Reshaping a minibinder against an Ectothiorhodospiraceae thioesterase

An arginine stands out from a short helix near the end of our target, among alanines, an asparagine and a leucine. Its tip is charged, but its long stem offers a hydrocarbon surface. This helix, a second helix and their adjoining loops form our site on a thioesterase superfamily protein from Ectothiorhodospiraceae.

Here is the target: MNQNTDTTLLAEAEIPVRWGDMDALGHVNNTIYFRYFEQVRIEWLQQIGVGESVGGGTALGPVVVNAFCEFRRAIVYPATLNVRMFGDTPRRSSFDTRYEIRDAGDGGVVYATGSARVVWVDHHAGRAVAVPANVRALLPAS

And here is the starting minibinder, 81 residues long: SIEAEVEAILREGGLGPERARAATRVFLRKLRELLALGSRKARLKNANKFYQDFVKEALGEEPSEDIATALFRVIIAAINQ

Structure prediction before any mutation:
């Protein structure tokens, strides 16, 4: 596996698994893993002050244009997850995020890895725009 | 030093020496105010407001993306100390 030396840790969250995250097969449904990615991503955006509306609505903001998850081990309630999100070197309008889901009590247990591509858009103009400088400064340099 | 780094960034952005020094003094004053916030989380959350206030007071217009990014990297490094 190619080690990605141009990533940086952006956020980390502990997320308790809810019984209702599981499906009829007795483990967390695969689609729910993407909600764990989303949770840590939203917490990061809030922490850095992105996405707050200031009159006139939110014209500029991030959107996810794809997401992937490699399911390495089934998650079974009860569990508490440690979810880490990393960021890659950005392009003008986008950057990739990468995720690890581990057991909060035993970091040697890896439940999943994943990724999502984030694009900054102007919703009013319907087009991609530059990643804001405050976000870009938190990502690896070119 | 932070002062030297900021001045260099602003000069690269096109400010003459006198304007760059003056803008650097404003940057450092506002940076001290940002760093006086009690937690790293509060500092990060307010970094963009600090930057926008600096631009309005000292520059009058938004610099290029490269210069803005360089200035934010100084802010982030200071917050992380």
């Amino acid at each position: 596996m190619n080690q990605n030396t141009d990533t940086t840790l952006l956020a980390e969250a502990e997320i308790p698994v809810r019984w209702g995250d599981m499906d009829a097969l007795g483990h967390v449904n695969n689609t729910i893993y993407f909600r764990y990615f989303e949770q840590v991503r939203i917490e990061w955006l809030q922490q850095i002050g992105v996405g707050e509306s200031v009159g006139g609505g939110t014209a500029l903001g991030p959107v996810v244009v794809n997401a992937f998850c490699e399911f390495r081990r089934a998650i079974v309630y009860p569990a508490t997850l440690n979810v880490r999100m990393f960021g890659d070197t950005p392009r003008r309008s986008s950057f990739d995020t990468r995720y690890e889901i581990r057991d909060a009590g035993d970091g040697g247990v890896v439940y999943a890895t994943g990724s999502a591509r984030v694009v900054w858009v102007d919703h009013h103009a319907g087009r991609a725009v530059a990643v804001p400088a405050n976000v870009r400064a938190l990502l690896p340099a070119s | 030093s932070i002062e030297a780094e900021v001045e260099a960034i602003l000069r690269e952005g096109g400010l003459g020496p006198e304007r760059a020094r003056a803008a650097t003094r404003v940057f450092l004053r506002k940076l001290r105010e940002l760093l006086a916030l009690g937690s790293r989380k509060a500092r990060l959350k307010n970094a963009n407001k600090f930057y926008q206030d600096f631009v309005k007071e000292a520059l009058g217009e938004e610099p290029s993306e490269d210069i803005a990014t360089a200035l934010f990297r100084v802010i982030i490094a200071a917050i992380n100390q």

None of these binders has been made or assayed, so every structure and every effect on binding is a prediction.

That arginine is the target's R136. At the start, the binder's fourth helix lies along it and its neighbours, presenting T69, F72, R73 and I76. From the binder's third helix, N48 touches target N134, and K45 forms a salt bridge with target E52. All substitutions are in the binder, and each mutant is built on and compared with the best design so far.

We begin with K41R and R73A, and due to this pair the predicted interaction is badly undermined. Binder K41 only grazes target Q47, whereas R73 rests against target A137 and A141, a reach that alanine lacks. That loss is a plausible cause, but the mutant has no reliable placement on the target, so we cannot inspect its contacts.

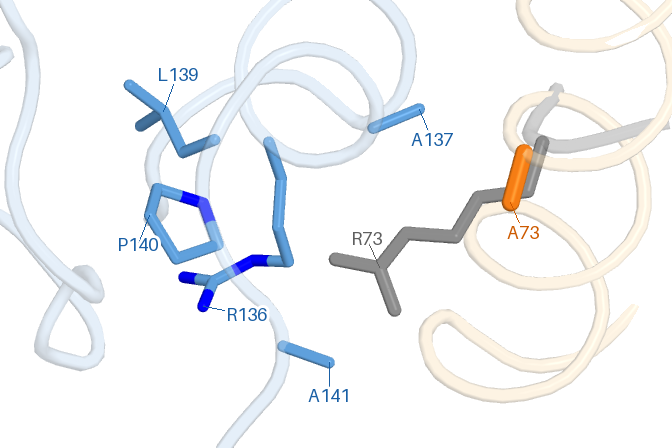
R73A near target R136, A137 and A141, with the old side chain in gray, the new one in orange and the target's residues in blue. The close-ups each come from a single predicted structure, whose polar contacts are dashed; the description keeps to bonds found in a majority of the models.

With E65N and T69R, predicted binding weakens sharply. Binder E65 just brushes target A130, and T69 sits against target R136. An arginine at 69 would bring bulk and positive charge up to another arginine, which may be the trouble, though the docking is too uncertain to say.

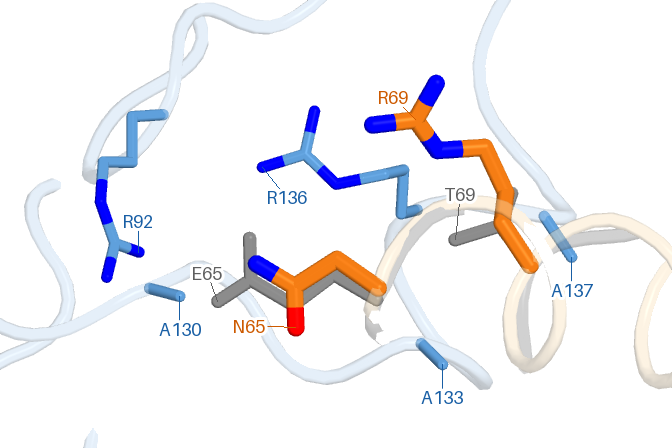
T69R and E65N near target R92, A130 and R136, with the mutant laid onto the earlier design's pose.

For the E65D and R73I mutant, the interface is predicted to bind worse. Aspartate keeps the negative charge at 65 on a shorter arm, while isoleucine replaces the long, flexible arginine beside target A137 and A141 with a compact branch. No dependable pose emerges to show which matters.

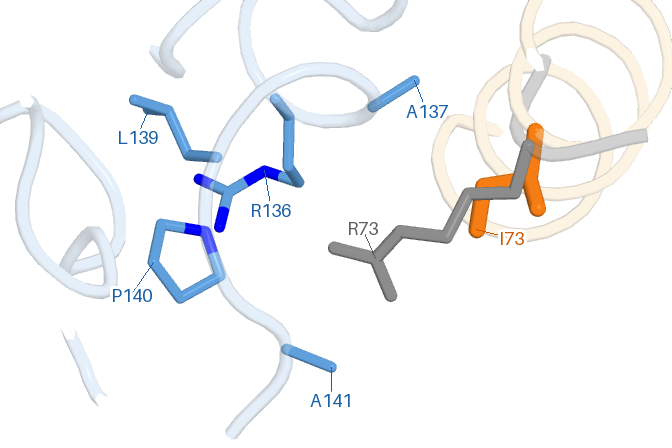
R73I beside target R136, A137 and A141.

Now K41H and F72M, which the prediction places far below the best design so far. Binder F72 lays a flat ring against target A133 and N134. Methionine is also hydrophobic, but may cover that shallow surface less well. With position 41 changed too, and no settled pose, this remains a guess.

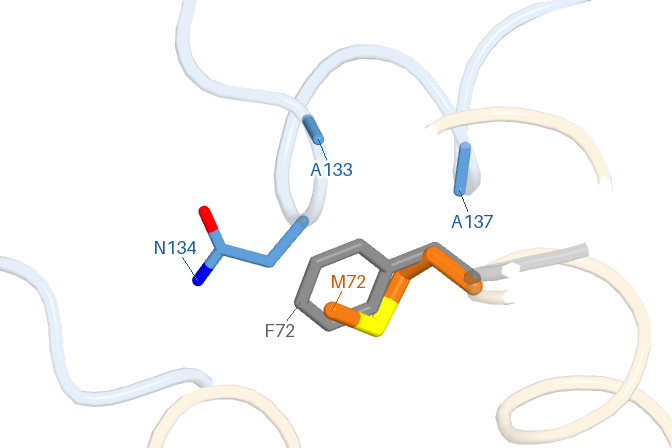
F72M beside target A133, N134 and A137.

Next come E65D and R73L, and due to these the modelled interaction is severely undermined. This mutant differs from the E65D and R73I one only in having leucine for isoleucine, yet it falls further. Neither docks convincingly, so contacts cannot explain the gap.

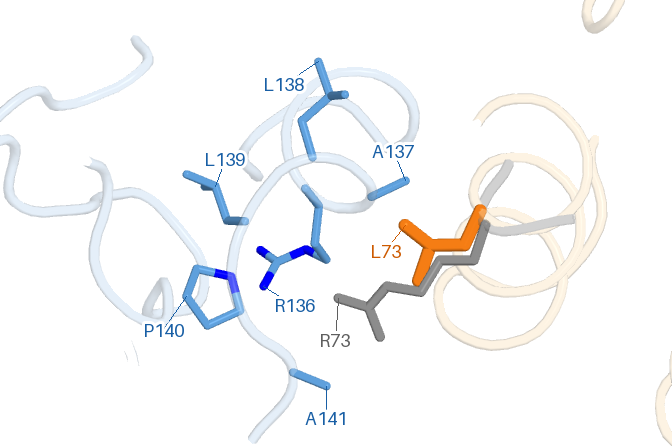
R73L near target A137, L139 and A141, with the mutant laid onto the earlier design's pose.

With F72N and R73A, expected binding weakens greatly. These neighbours on the binder's fourth helix originally cover target A133, N134, A137 and A141. Shrinking both probably removes much of that cover, and the binder's position becomes uncertain.

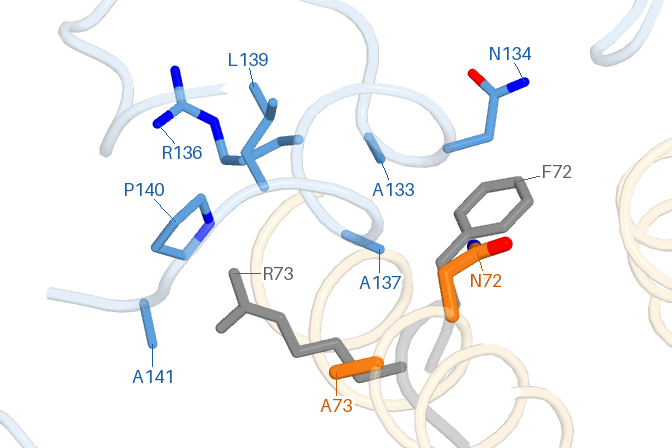
F72N and R73A facing target A133, N134, A137 and A141.

For the F72V and R73Q mutant, the interface is predicted to bind far worse. Valine keeps some hydrophobic character and glutamine can form hydrogen bonds, but each is shorter than the residue it replaces. Again there is no trustworthy pose, suggesting that general chemical resemblance is not enough here.

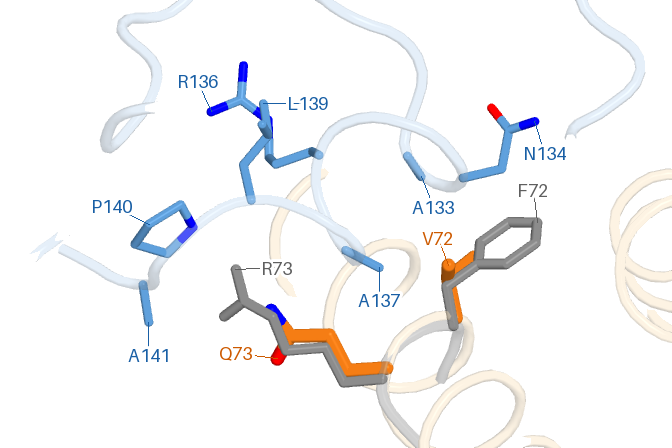
R73Q and F72V near target A133, N134 and A137, with the mutant laid onto the earlier design's pose.

Take R73L alone, which is computed to lie far below the best design so far. Here we can assign the cause, since this one substitution costs the binder its well-defined pose. Leucine might seem a natural partner for target A137 and A141, but the position apparently needs arginine's length, its charged tip, or both.

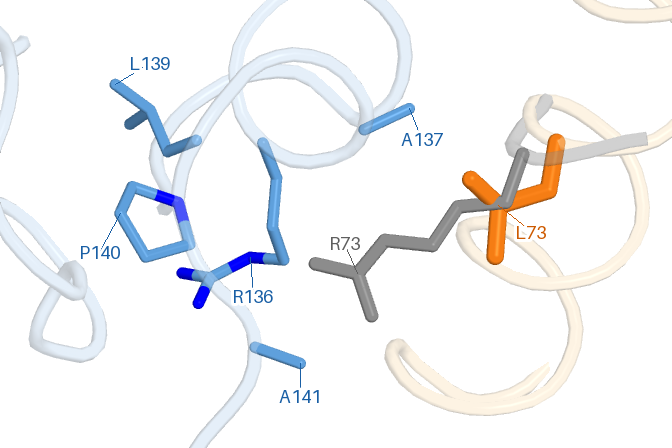
R73L beside target A137, L139 and A141.

Due to A68M and I76V, the predicted interaction is undermined. Binder A68 lightly touches target A133, and I76 meets target L138. Methionine could crowd the first spot, and valine could fall short at the second. The docking is too doubtful to separate these possibilities.

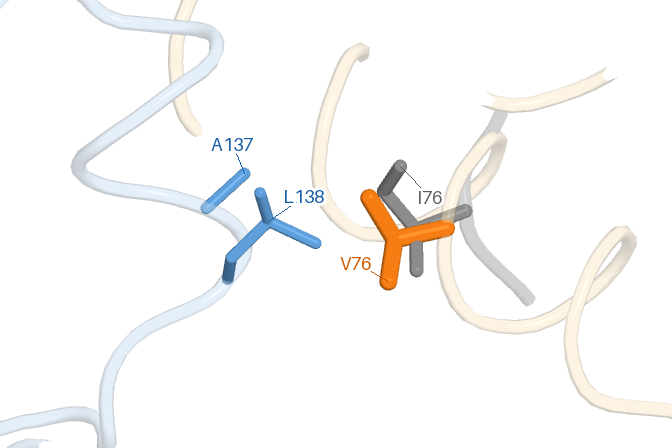
I76V beside target A137 and L138.

With K45Y and E65I, predicted binding improves greatly. Binder position 45 gives up its salt bridge to target E52, and the tyrosine settles against target Q46 and G49, where glycine's lack of a side chain leaves room for a ring. At 65, a glutamate that scarcely reached target A130 becomes an isoleucine nestled against A133 and R136. The added packing seems to outweigh the lost charge pair, although we cannot divide the credit. Both substitutions are carried forward.

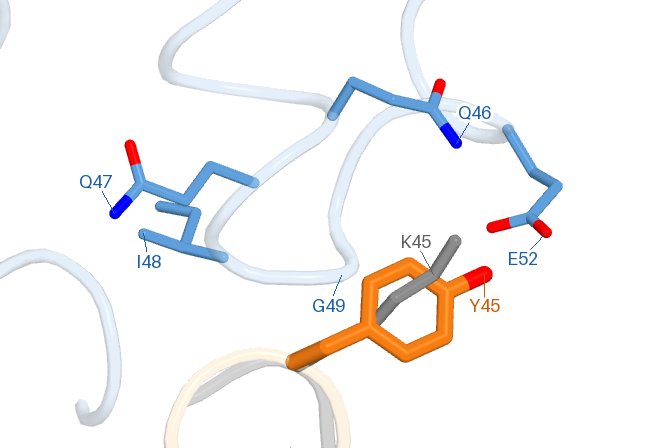
K45Y among target Q46, Q47, G49 and E52.

For the F72Q and R73H mutant of this new design, the interface is expected to bind much worse. Before the change, binder F72 spans target A133, N134 and A137, and R73 lies against A137 and A141. Two smaller, polar replacements leave no credible pose, even with Y45 and I65 present.

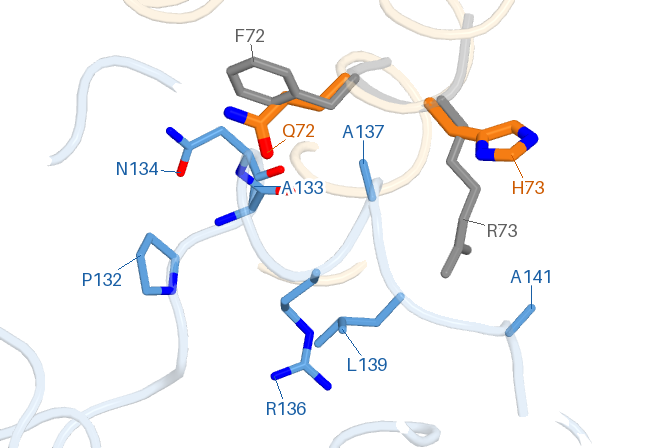
F72Q and R73H near target A133, N134, A137 and A141, with the mutant laid onto the earlier design's pose.

Then T69S, which the calculation puts far below the best design so far. Binder T69 presses against target R136, whereas serine only skims A133, R136 and A137. Both residues have a hydroxyl, so the difference is one methyl group, and I infer that it supplies the close fit against the arginine.

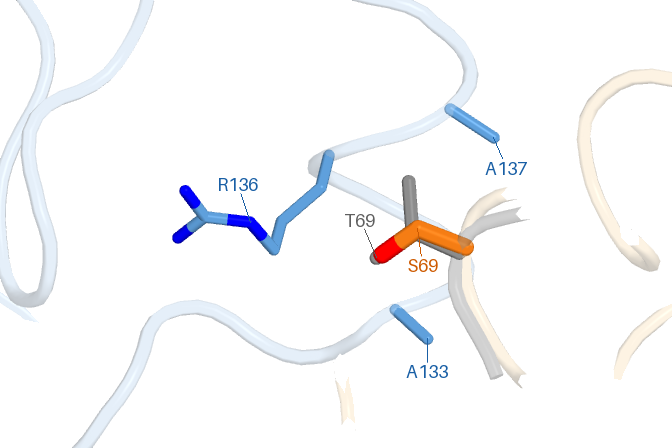
T69S beside target A133, R136 and A137.

Due to I65V and F72D, the modelled interaction is heavily undermined. Valine trims the binder's contact surface opposite target A133 and R136. Aspartate puts a charge where the phenylalanine ring covered two target alanines, which offer it no partner. That looks the harsher change, but without a clear pose we cannot confirm it.

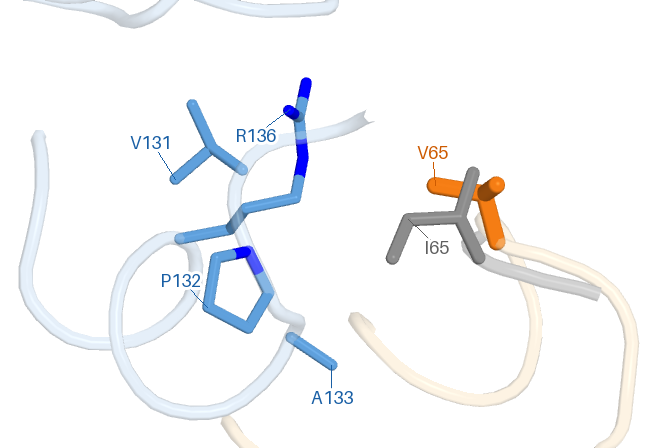
I65V near target P132, A133 and R136, with the mutant laid onto the earlier design's pose.

With L44K and R73E, predicted binding weakens drastically. Binder L44, on the third helix, makes a hydrophobic contact with target I48, and lysine brings a charge to that spot. Glutamate meanwhile reverses the charge at 73. Either could explain why the binder no longer docks reliably.

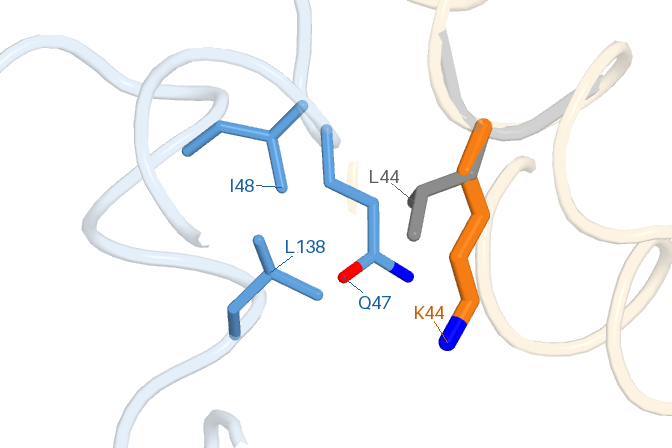
L44K near target Q47, I48 and L138, with the mutant laid onto the earlier design's pose.

For the Y51F and I65L mutant, the interface is predicted to bind better. Binder position 51 has no lasting contact with the target before or after, and leucine at 65 meets the same target A133 and R136 as isoleucine did. Elsewhere, binder R73 gains a hydrogen bond to the backbone of target L139. Leucine generally suits a helix better and may seat this one more comfortably, but an indirect effect of F51 is also possible. Both are carried forward.

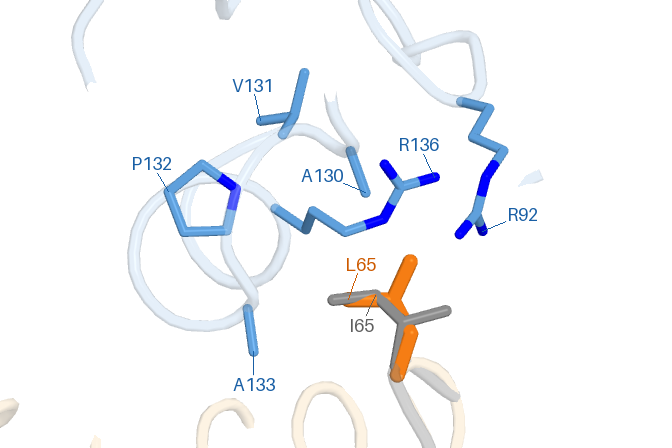
I65L near target A130, A133 and R136.

Consider L44M and R73P, which are predicted to fall far below the best design so far. Binder L44 now touches target Q47 and I48, while R73 donates hydrogen bonds to the backbone of target R136 and L139. Proline cannot make those bonds and tends to break helices. It is the likelier culprit, though the pose is unresolved and methionine may contribute.

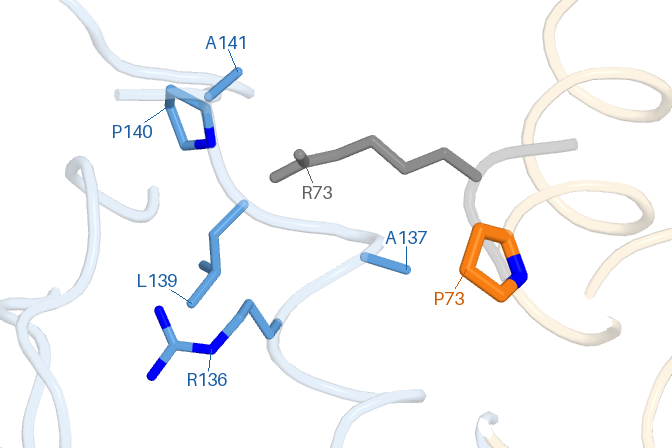
R73P beside target R136, A137 and L139.

Due to R40L and R73K, the predicted interaction is undermined. Binder position 40 loses its faint touch on target Q47. Lysine at 73 still lies against target A137, but the A141 contact and both backbone hydrogen bonds disappear, and a contact gained between binder Y45 and target Q46 does not compensate. Positive charge alone seems insufficient, perhaps because arginine's broad tip can reach several carbonyls at once.

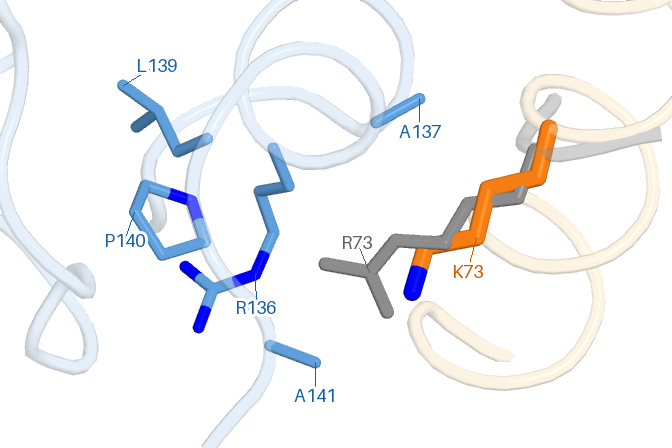
R73K beside target R136, A137, L139 and A141.

With I76Y, predicted binding improves. The binder's isoleucine touched only target L138, whereas tyrosine lies across N134, A137 and L138 and forms a hydrogen bond to the backbone of N134. Binder T69 also picks up target A137. In exchange, binder N48 loses target N134, F72 loses A137, and R73 loses its hydrogen bond to R136. The broader ring and its new bond appear to be worth that price, and Y76 is kept.

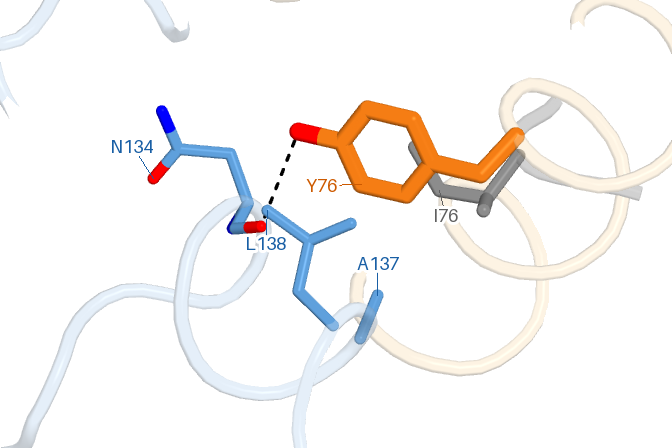
I76Y beside target N134, A137 and L138.

That gives us the best design overall, carrying K45Y, Y51F, E65L and I76Y. It has a confidently modelled interface and is predicted to bind far better than the start.

Its sequence is: SIEAEVEAILREGGLGPERARAATRVFLRKLRELLALGSRKARLYNANKFFQDFVKEALGEEPSLDIATALFRVIYAAINQ

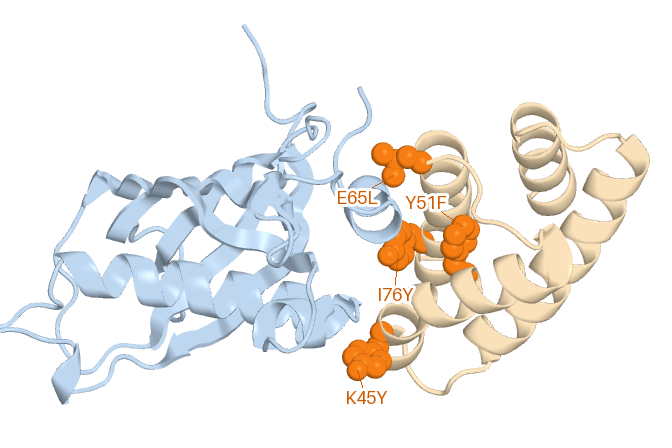
The whole final complex, with the target in pale blue, the binder in pale orange and the side chains that differ from the start as orange spheres.

So what does this target want? The predictions favor a binder helix that closely covers the target's stretch from A133 to L138. They favor leucine at binder position 65, against target A133 and R136, and threonine at 69, against R136 and A137. They favor phenylalanine at 72, over A133 and N134, and arginine at 73, over A137. At 76 they favor tyrosine, which combines broad contact with a hydrogen bond to the target's backbone. On the binder's third helix, tyrosine at 45 adds a second foothold, resting on target G49 while its backbone forms a hydrogen bond with that of Q47.

The clearest evidence comes from the single substitutions at 69, 73 and 76, since positions 45, 65 and 72 only ever change in company. The predictions argue against trimming T69 to serine and against replacing F72 or R73, as every mutant that does so fares worse. The starting salt bridge, by contrast, appears expendable when close packing takes its place.